The target is D,D-heptose 1,7-bisphosphate phosphatase.

Target sequence: MADKISAVFLDRDGVVNKKIEMDYVKKWDEFEFLPDAISAIKLINDKNIPVYLITNQSGIGRGKMTQKALDIVHQKMGGALAKEGAHIDEIFVCPHAPEDNCDCRKPKPGLLLQAKEKYPEIDFKNSWFIGDSQIDVEAGKAVGCRTYLLKTSESLMKVVESLNL

Starting nanobody, numbered sequentially along the chain: QVQLQESGGGLVQAGGSLRLSCAASGSIDDEDRMGWYRQAPGKQRELLASIVGGKVLRYADSVKDRFTISRDNAKNTVYLQINSLKPEDTAVYYCNSHNLYITTAAGDYWGQGTQVTVSS

The predicted pose of the binder on its target:
Amino acid sequence: MADKISAVFLDRDGVVNKKIEMDYVKKWDEFEFLPDAISAIKLINDKNIPVYLITNQSGIGRGKMTQKALDIVHQKMGGALAKEGAHIDEIFVCPHAPEDNCDCRKPKPGLLLQAKEKYPEIDFKNSWFIGDSQIDVEAGKAVGCRTYLLKTSESLMKVVESLNL
Amino acid sequence: QVQLQESGGGLVQAGGSLRLSCAASGSIDDEDRMGWYRQAPGKQRELLASIVGGKVLRYADSVKDRFTISRDNAKNTVYLQINSLKPEDTAVYYCNSHNLYITTAAGDYWGQGTQVTVSS
């Protein structure tokens, strides 16, 4: 079978890094990679499959952090990935609070549609969206992605190994 | 702001090679992703290769093992070596710069493109 996985979409909080309950990662000192997250990303990279982050960051819209603060966190995350030979191909962010009624906040698929607009070769039906929340599953299903709901007890690496990449 | 200028395209026989260049005017940071794309008439634009700093991020499967992206920081230039060319590689080739850390739909910078035509 020559069916190729076109892309892997990942939520950030609760998939790549430890989620802060009822709060936000606002600076690098608050960011902690989940176990095996870096090696899972590297495994996808080694398969020559692009990895995109799809993340709601409502702390910006609620005035709890700035876009610049988020950019610094992502720059340092990228540096830490690079030290282990891994990378993320692009990050798509919704900065809005829920009350802003934007088109991009998950479970709406707007960020996935932005990715497709920029990378028209993305084939959603042959792509995975891995997230830790039902809003990730709903966003992925809205564009026809294969979806995986990552449980707190699961290793991202083991999940990625079980997928037919 | 950044301006990108591609060069090195042209007419080449199948099996041949070209080296495409993308010269940047202005600063390109180590965190900026540089990429090469192509678009044939009536087709969607396709990402071929990308590089951040000196590290290649990926190659498209369609060109893996035939194309090589590289960067010369001293010349502020990104290259795409395109080998073993086939008629289906005929397209306009574009250079792109994207700042990964500007995430609110910040604009990309694109060159005007350089034509590659591969004759059979």
């Amino acid at each position: 079978m020559a069916d190729k996985i076109s892309a892997v979409f990942l939520d950030r909080d609760g998939v790549v890094n430890k989620k802060i309950e009822m709060d936000y990662v606002k600076k690098w000192d608050e960011f902690e990679f989940l176990p095996d997250a870096i090696s899972a990303i590297k495994l996808i990279n080694d398969k020559n499959i692009p990895v995109y982050l799809i993340t709601n960051q409502s702390g910006i819209g609620r005035g709890k952090m700035t876009q610049k603060a988020l950019d610094i966190v992502h720059q340092k995350m990228g540096g830490a990935l690079a030290k282990e030979g891994a990378h993320i191909d692009e990050i798509f962010v919704c900065p809005h609070a829920p009350e802003d009624n934007c088109d991009c906040r998950k479970p709406k698929p707007g960020l996935l549609l932005q990715a497709k607009e920029k990378y028209p070769e993305i084939d959603f039906k042959n792509s995975w969206f891995i997230g830790d929340s039902q809003i990730d599953v709903e966003a992925g299903k809205a564009v026809g992605c294969r979806t995986y709901l990552l449980k707190t007890s699961e290793s991202l690496m083991k999940v990625v190994e079980s997928l037919n990449l | 702001q950044v301006q990108l200028q591609e060069s090195g395209g042209g007419l080449v026989q199948a099996g041949g090679s070209l080296r495409l260049s993308c010269a940047a005017s202005g600063s390109i940071d180590d965190e900026d992703r540089m990429g090469w794309y192509r678009q044939a008439p009536g087709k969607q634009r396709e990402l071929l290769a990308s590089i951040v700093g000196g590290k290649v991020l990926r190659y498209a499967d369609s060109v893996k093992d035939r194309f090589t992206i590289s960067r010369d920081n001293a010349k502020n230039t990104v290259y795409l070596q395109i080998n073993s060319l086939k008629p289906e590689d005929t397209a306009v080739y574009y250079c792109n710069s994207h700042n990964l850390y500007i995430t609110t739909a910040a604009g990309d910078y694109w060159g005007q493109g350089t034509q590659v035509t591969v004759s059979s």

All structures and effects on binding described here are inferred by computation, not observed in experiments.

## Variant 1: R58K

R58K, in CDR2, is predicted to be highly detrimental to binding relative to the starting design, which is the first template. The arginine rests against target P50, whereas the lysine variant cannot be placed reliably on the target. Both side chains are positive, so arginine's reach or flat guanidinium group may matter more than charge alone.

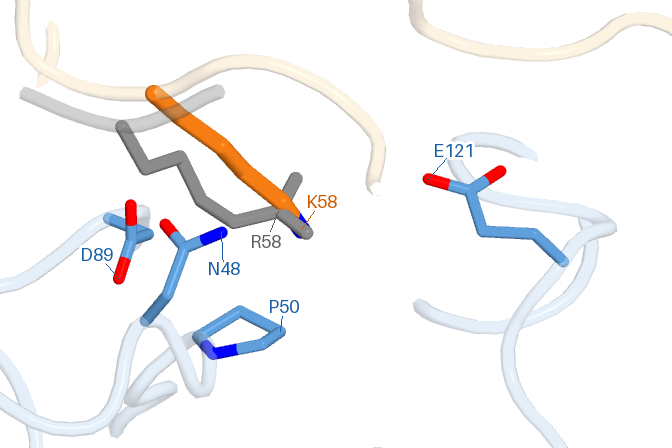
R58K near target N48, P50, D89 and E121, with the old side chain in gray, the new one in orange and target residues in blue. Throughout, dashed lines are the polar contacts of just the one model drawn; the text goes by what most predictions agree on, which may be fewer bonds.

## Variant 2: V52L and H98K

The binder carrying V52L in CDR2 and H98K in CDR3 is predicted to outperform the template. V52 has no consistent partner, while the longer leucine reaches target H87. K98 still lies against target E90 but gives up the histidine's hydrogen bonds to E90 and K118, and sits near the like charge of K118.

Elsewhere, binder L100 gains contact with target H87, and binder Y59 loses its backbone hydrogen bond to target N48. Binder R33 loses both a salt bridge to target E90 and its proximity to the positive K118. Added nonpolar contact around H87 may outweigh the lost polar bonds, but neither replacement can be credited alone. Both are carried forward as the new template.

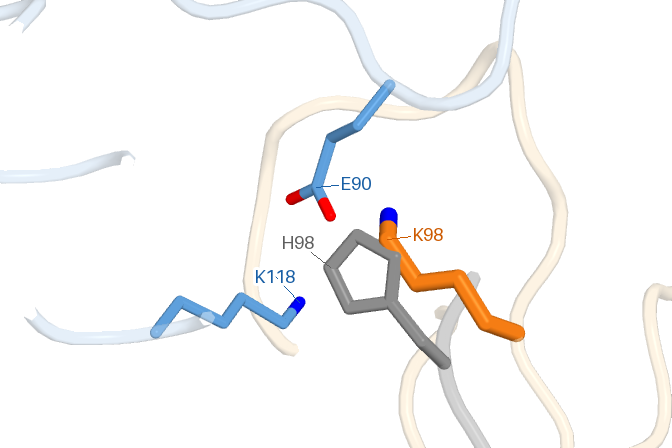
H98K beside target E90 and K118.

## Variant 3: Y101L

Given Y101L in CDR3, binding is expected to be greatly diminished. The template's tyrosine nestles among target H74, Q75, M77, G78 and I91 and hydrogen-bonds to the backbone of I88. Leucine touches H74, G78, I88 and I91, but loses Q75, M77 and the hydrogen bond. Binder R33, L100 and I102 also lose contacts, suggesting that the tyrosine steadies the surrounding interface.

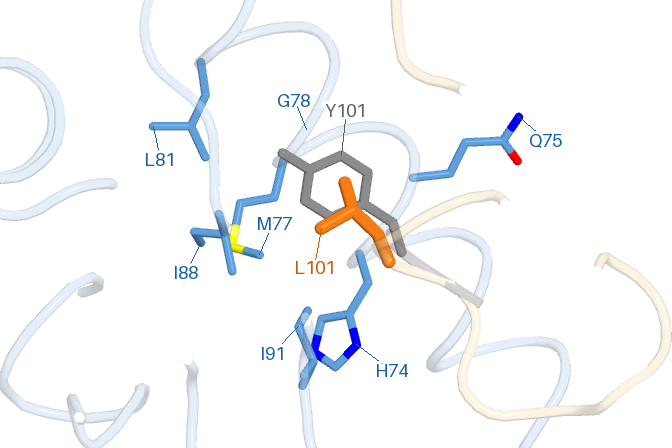
Y101L among target H74, Q75, M77, G78, I88 and I91.

## Variant 4: L57T

L57T, in CDR2, is likely to weaken predicted binding relative to the template. Leucine leans on target H87, while the shorter, more polar threonine only grazes target N48. New contacts elsewhere, including a salt bridge from binder R33 to target D89, apparently do not make up for the leucine.

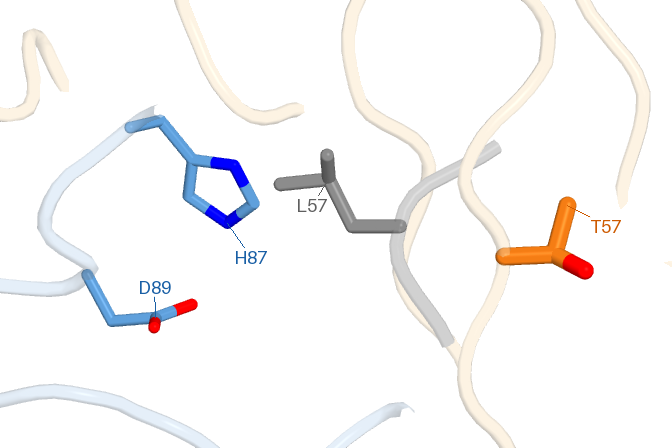
L57T with target H87 and D89.

## Variant 5: Y101F

With Y101F in CDR3, the binder underperforms the template in modelled binding. The ring still meets target H74, Q75 and G78, but without the hydroxyl it loses the hydrogen bond to the I88 backbone, along with contact with M77 and I91. Binder L52 and L100 both leave target H87, although binder E31 and Y59 gain hydrogen bonds. The hydroxyl probably helps seat the ring.

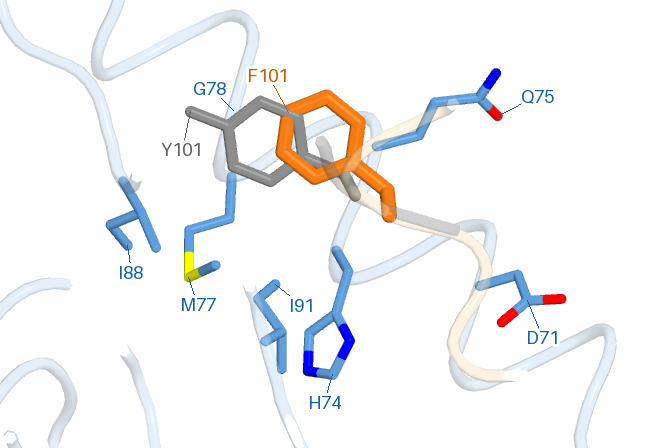
Y101F amid target H74, Q75, M77, G78, I88 and I91.

## Variant 6: R33I and R58H

Given R33I in CDR1 and R58H in CDR2, much weaker binding is expected. In the template, R33 hydrogen-bonds to target Y119 and the backbone of D89, while R58 contacts target P50 and forms a salt bridge with D89. No dependable bound arrangement emerges for the variant. Removing two long, positive side chains beside an acidic residue is a plausible cause, though their effects cannot be separated.

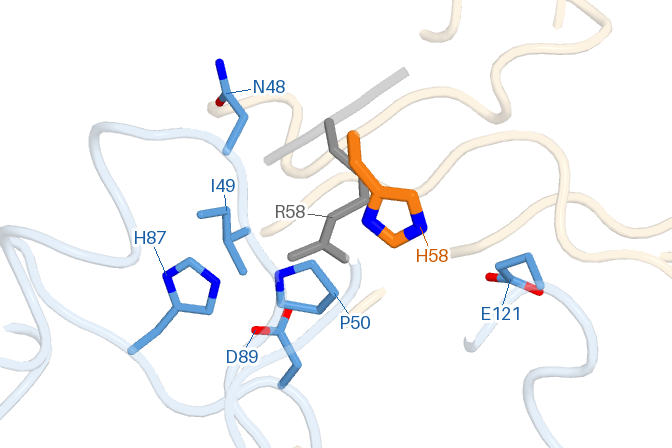
R58H near target N48, P50, H87, D89 and E121.

## Variant 7: K98I

K98I, in CDR3, is predicted to be detrimental to binding. Lysine lies against target E90, whereas isoleucine only brushes target D89, E90 and Y119, and binder R33 loses its hydrogen bonds to D89 and Y119. Although the like-charge pairing with target K118 is gone, a short, branched hydrocarbon seems poorly suited to this polar patch.

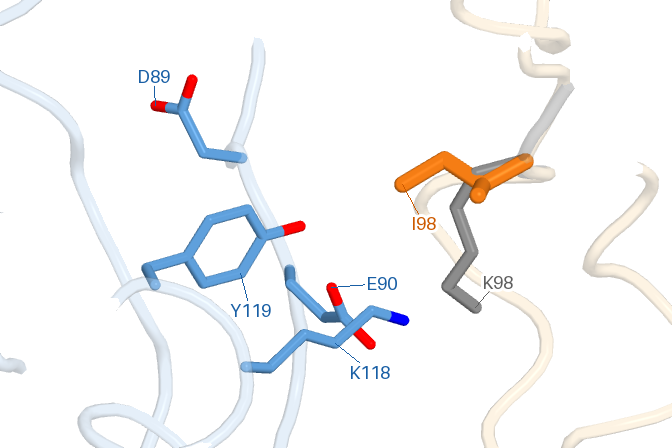
K98I with target D89, E90, K118 and Y119.

## Variant 8: Y101D

The binder carrying Y101D in CDR3 is predicted to fall far short of the template. Tyrosine spans the target surface from the H74–G78 helix segment to I88 and I91, but the aspartate variant finds no convincing position. Aspartate is probably too small for this space, and burying its charge would be costly.

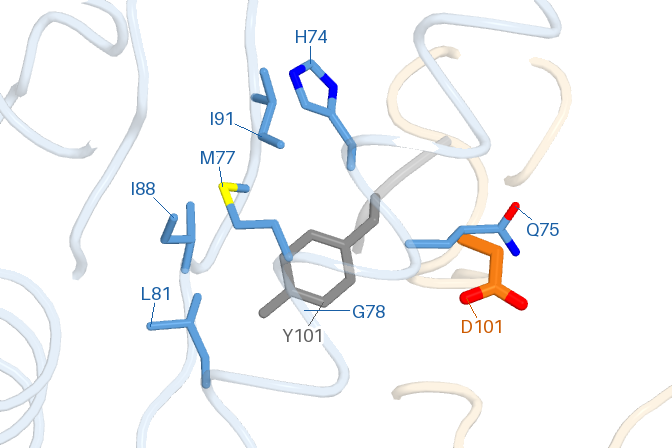
Y101D, laid onto the template's pose, with target H74, M77, G78, L81, I88 and I91.

## Variant 9: L100E and I102P

With L100E and I102P together in CDR3, binding is expected to drop sharply. In the template, L100 contacts target H87 and D89, and I102 contacts target D71 and Q75. The variant's placement is uncertain, so its contacts cannot be read. Glutamate may be repelled by D89, and proline may distort the loop beside binder Y101; either or both could be responsible.

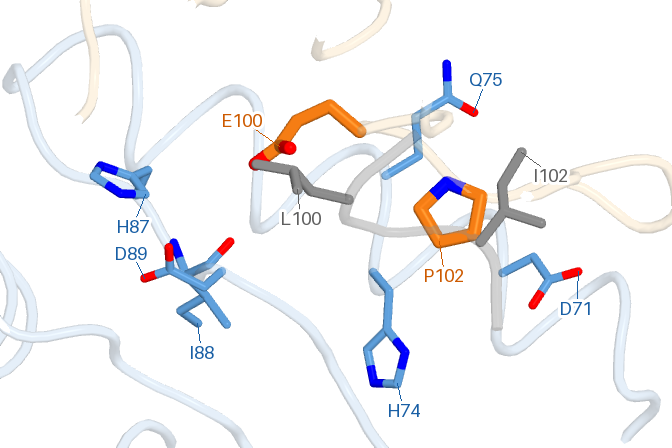
L100E and I102P near target D71, Q75, H87 and D89.

## Variant 10: L100Y

L100Y, in CDR3, is computed to be strongly detrimental to binding. Leucine sits against target H87 and D89, but tyrosine makes no lasting contact. Binder L52 also loses target H87, and binder Y101 loses target M77, while binder Y59 and D61 gain polar contacts. The larger ring may not fit where leucine does.

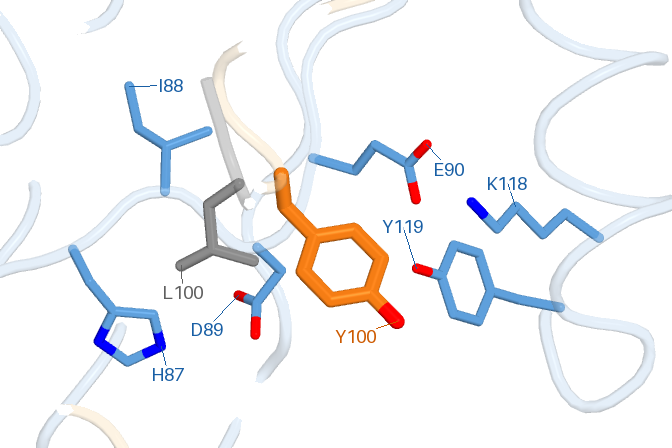
L100Y beside target H87, D89, E90 and Y119.

## Variant 11: E31L

Carrying E31L in CDR1, the binder is predicted to bind better than the template. Glutamate only skims target Q75 and G79, whereas leucine settles on G78. Glycine leaves an exposed patch on a helix, which a nonpolar side chain probably covers better than a charged one. Binder Y101 also gains packing against target I88, while binder R58 loses target P50. E31L joins V52L and H98K in the template.

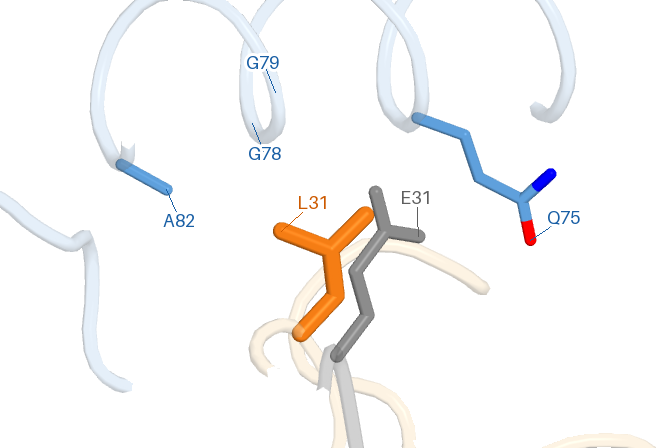
E31L with target Q75, G78, G79 and A82.

## Variant 12: D30R and Y101V

Given D30R in CDR1 and Y101V in CDR3, greatly reduced binding is expected. D30 makes only glancing contact with target A82, while Y101 is extensively engaged, now with target L81 as well. The variant has no trustworthy placement. The earlier single replacements at 101 make loss of the tyrosine the likelier cause, but D30R may contribute.

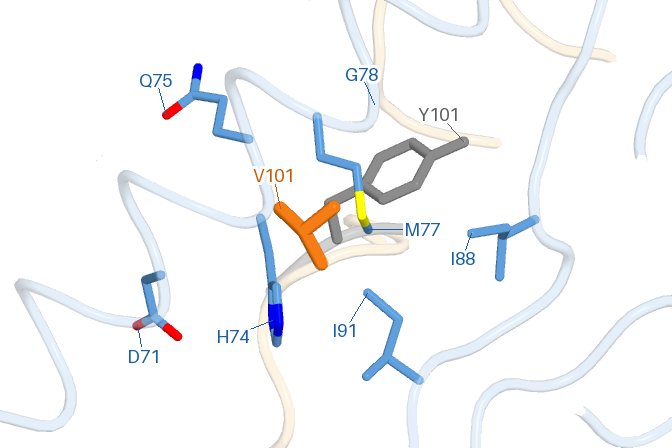
Y101V among target H74, Q75, M77, G78, I88 and I91.

## Variant 13: Y101F alongside L31

On the template that now includes L31, Y101F is predicted to be highly detrimental to binding. Phenylalanine keeps target H74, Q75, G78 and I91, but loses M77, L81 and I88, including the backbone hydrogen bond. Binder L31 comes off target G78, and binder R33 and L100 lose contacts too. Gains at binder K55 and L57 do not appear to compensate, again suggesting that the hydroxyl helps organize the interface.

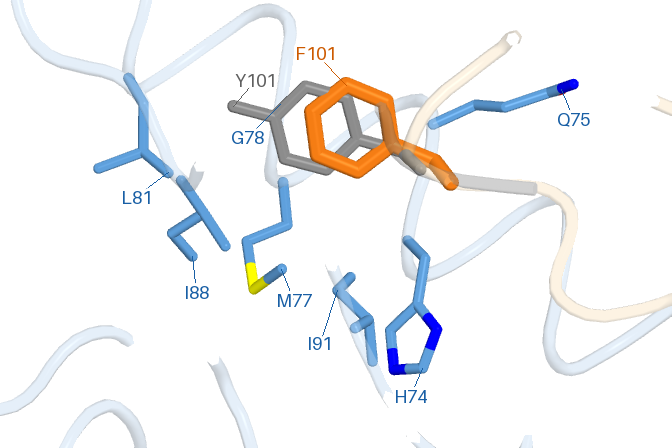
Y101F with target H74, Q75, M77, G78, L81, I88 and I91.

## Variant 14: L57M

The binder with L57M in CDR2 trails the template in predicted binding. In this template, L57 lightly touches target N48, H87 and D89. Methionine makes firmer contact with H87, but binder R33 loses its hydrogen bond to the target D89 backbone. That loss may contribute, as the contacts at 57 alone do not explain the result.

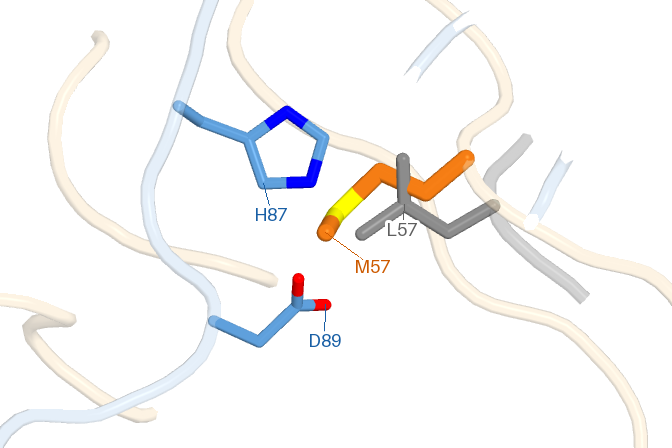
L57M next to target H87 and D89.

## Variant 15: L100S

Given L100S in CDR3, binding is expected to be much diminished. Serine trades leucine's packing against target H87 and D89 for a hydrogen bond to the D89 backbone, and binder L31, K55 and L57 gain contacts. Taken with L100Y, this suggests that a well-fitting aliphatic side chain here is worth more than those additions.

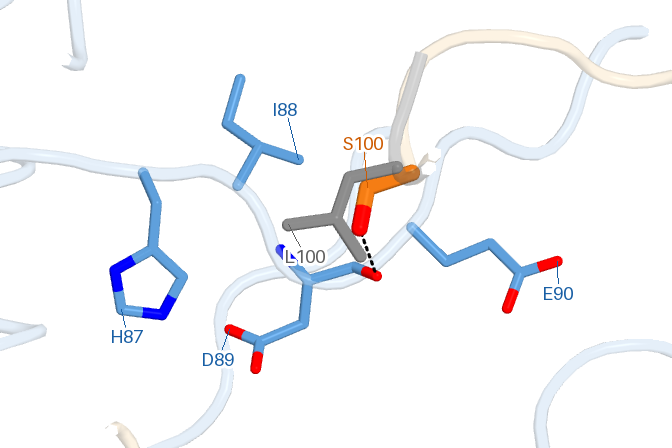
L100S near target H87, I88, D89 and E90.

## Final design and target preferences

The best design carries E31L, V52L and H98K. It is predicted to bind far better than the starting nanobody, and its interface is modelled with confidence.

Final sequence: QVQLQESGGGLVQAGGSLRLSCAASGSIDDLDRMGWYRQAPGKQRELLASILGGKVLRYADSVKDRFTISRDNAKNTVYLQINSLKPEDTAVYYCNSKNLYITTAAGDYWGQGTQVTVSS

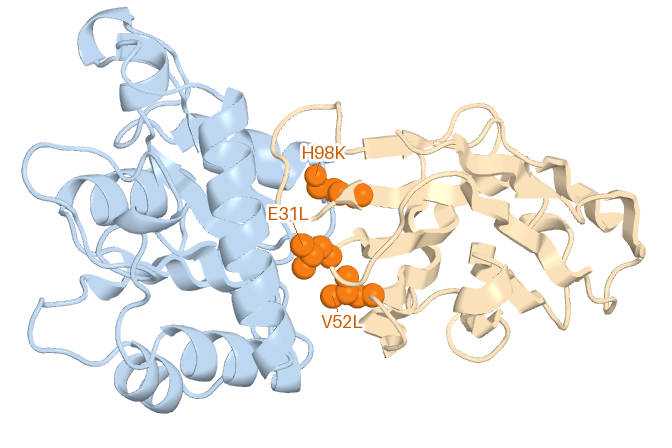
The final complex, with the target in pale blue, the binder in pale orange and side chains that differ from the start as orange spheres.

The predictions most clearly favor tyrosine at binder position 101, with its ring against the target's H74–L81 helix segment and I91, and its hydroxyl bonded to the I88 backbone. They also favor leucine at 100 against target H87 and D89, at 31 over target G78, and at 57, despite its light contact. Binder L52 on target H87 and binder K98 on target E90 are supported as a pair, and lysine is preferred to isoleucine at 98.

For the polar contacts, the predictions favor keeping arginine at binder position 58, which forms a salt bridge with target E121 in the final design. Binder R33 bonds to target D89 and Y119, binder T103 and T104 meet target Q67, and binder D108 pairs with target K118, though no variant tests these individually.

The replacements to avoid are phenylalanine, leucine or aspartate at 101, a small polar or bulky aromatic residue at 100, and even conservative swaps such as R58K and L57M.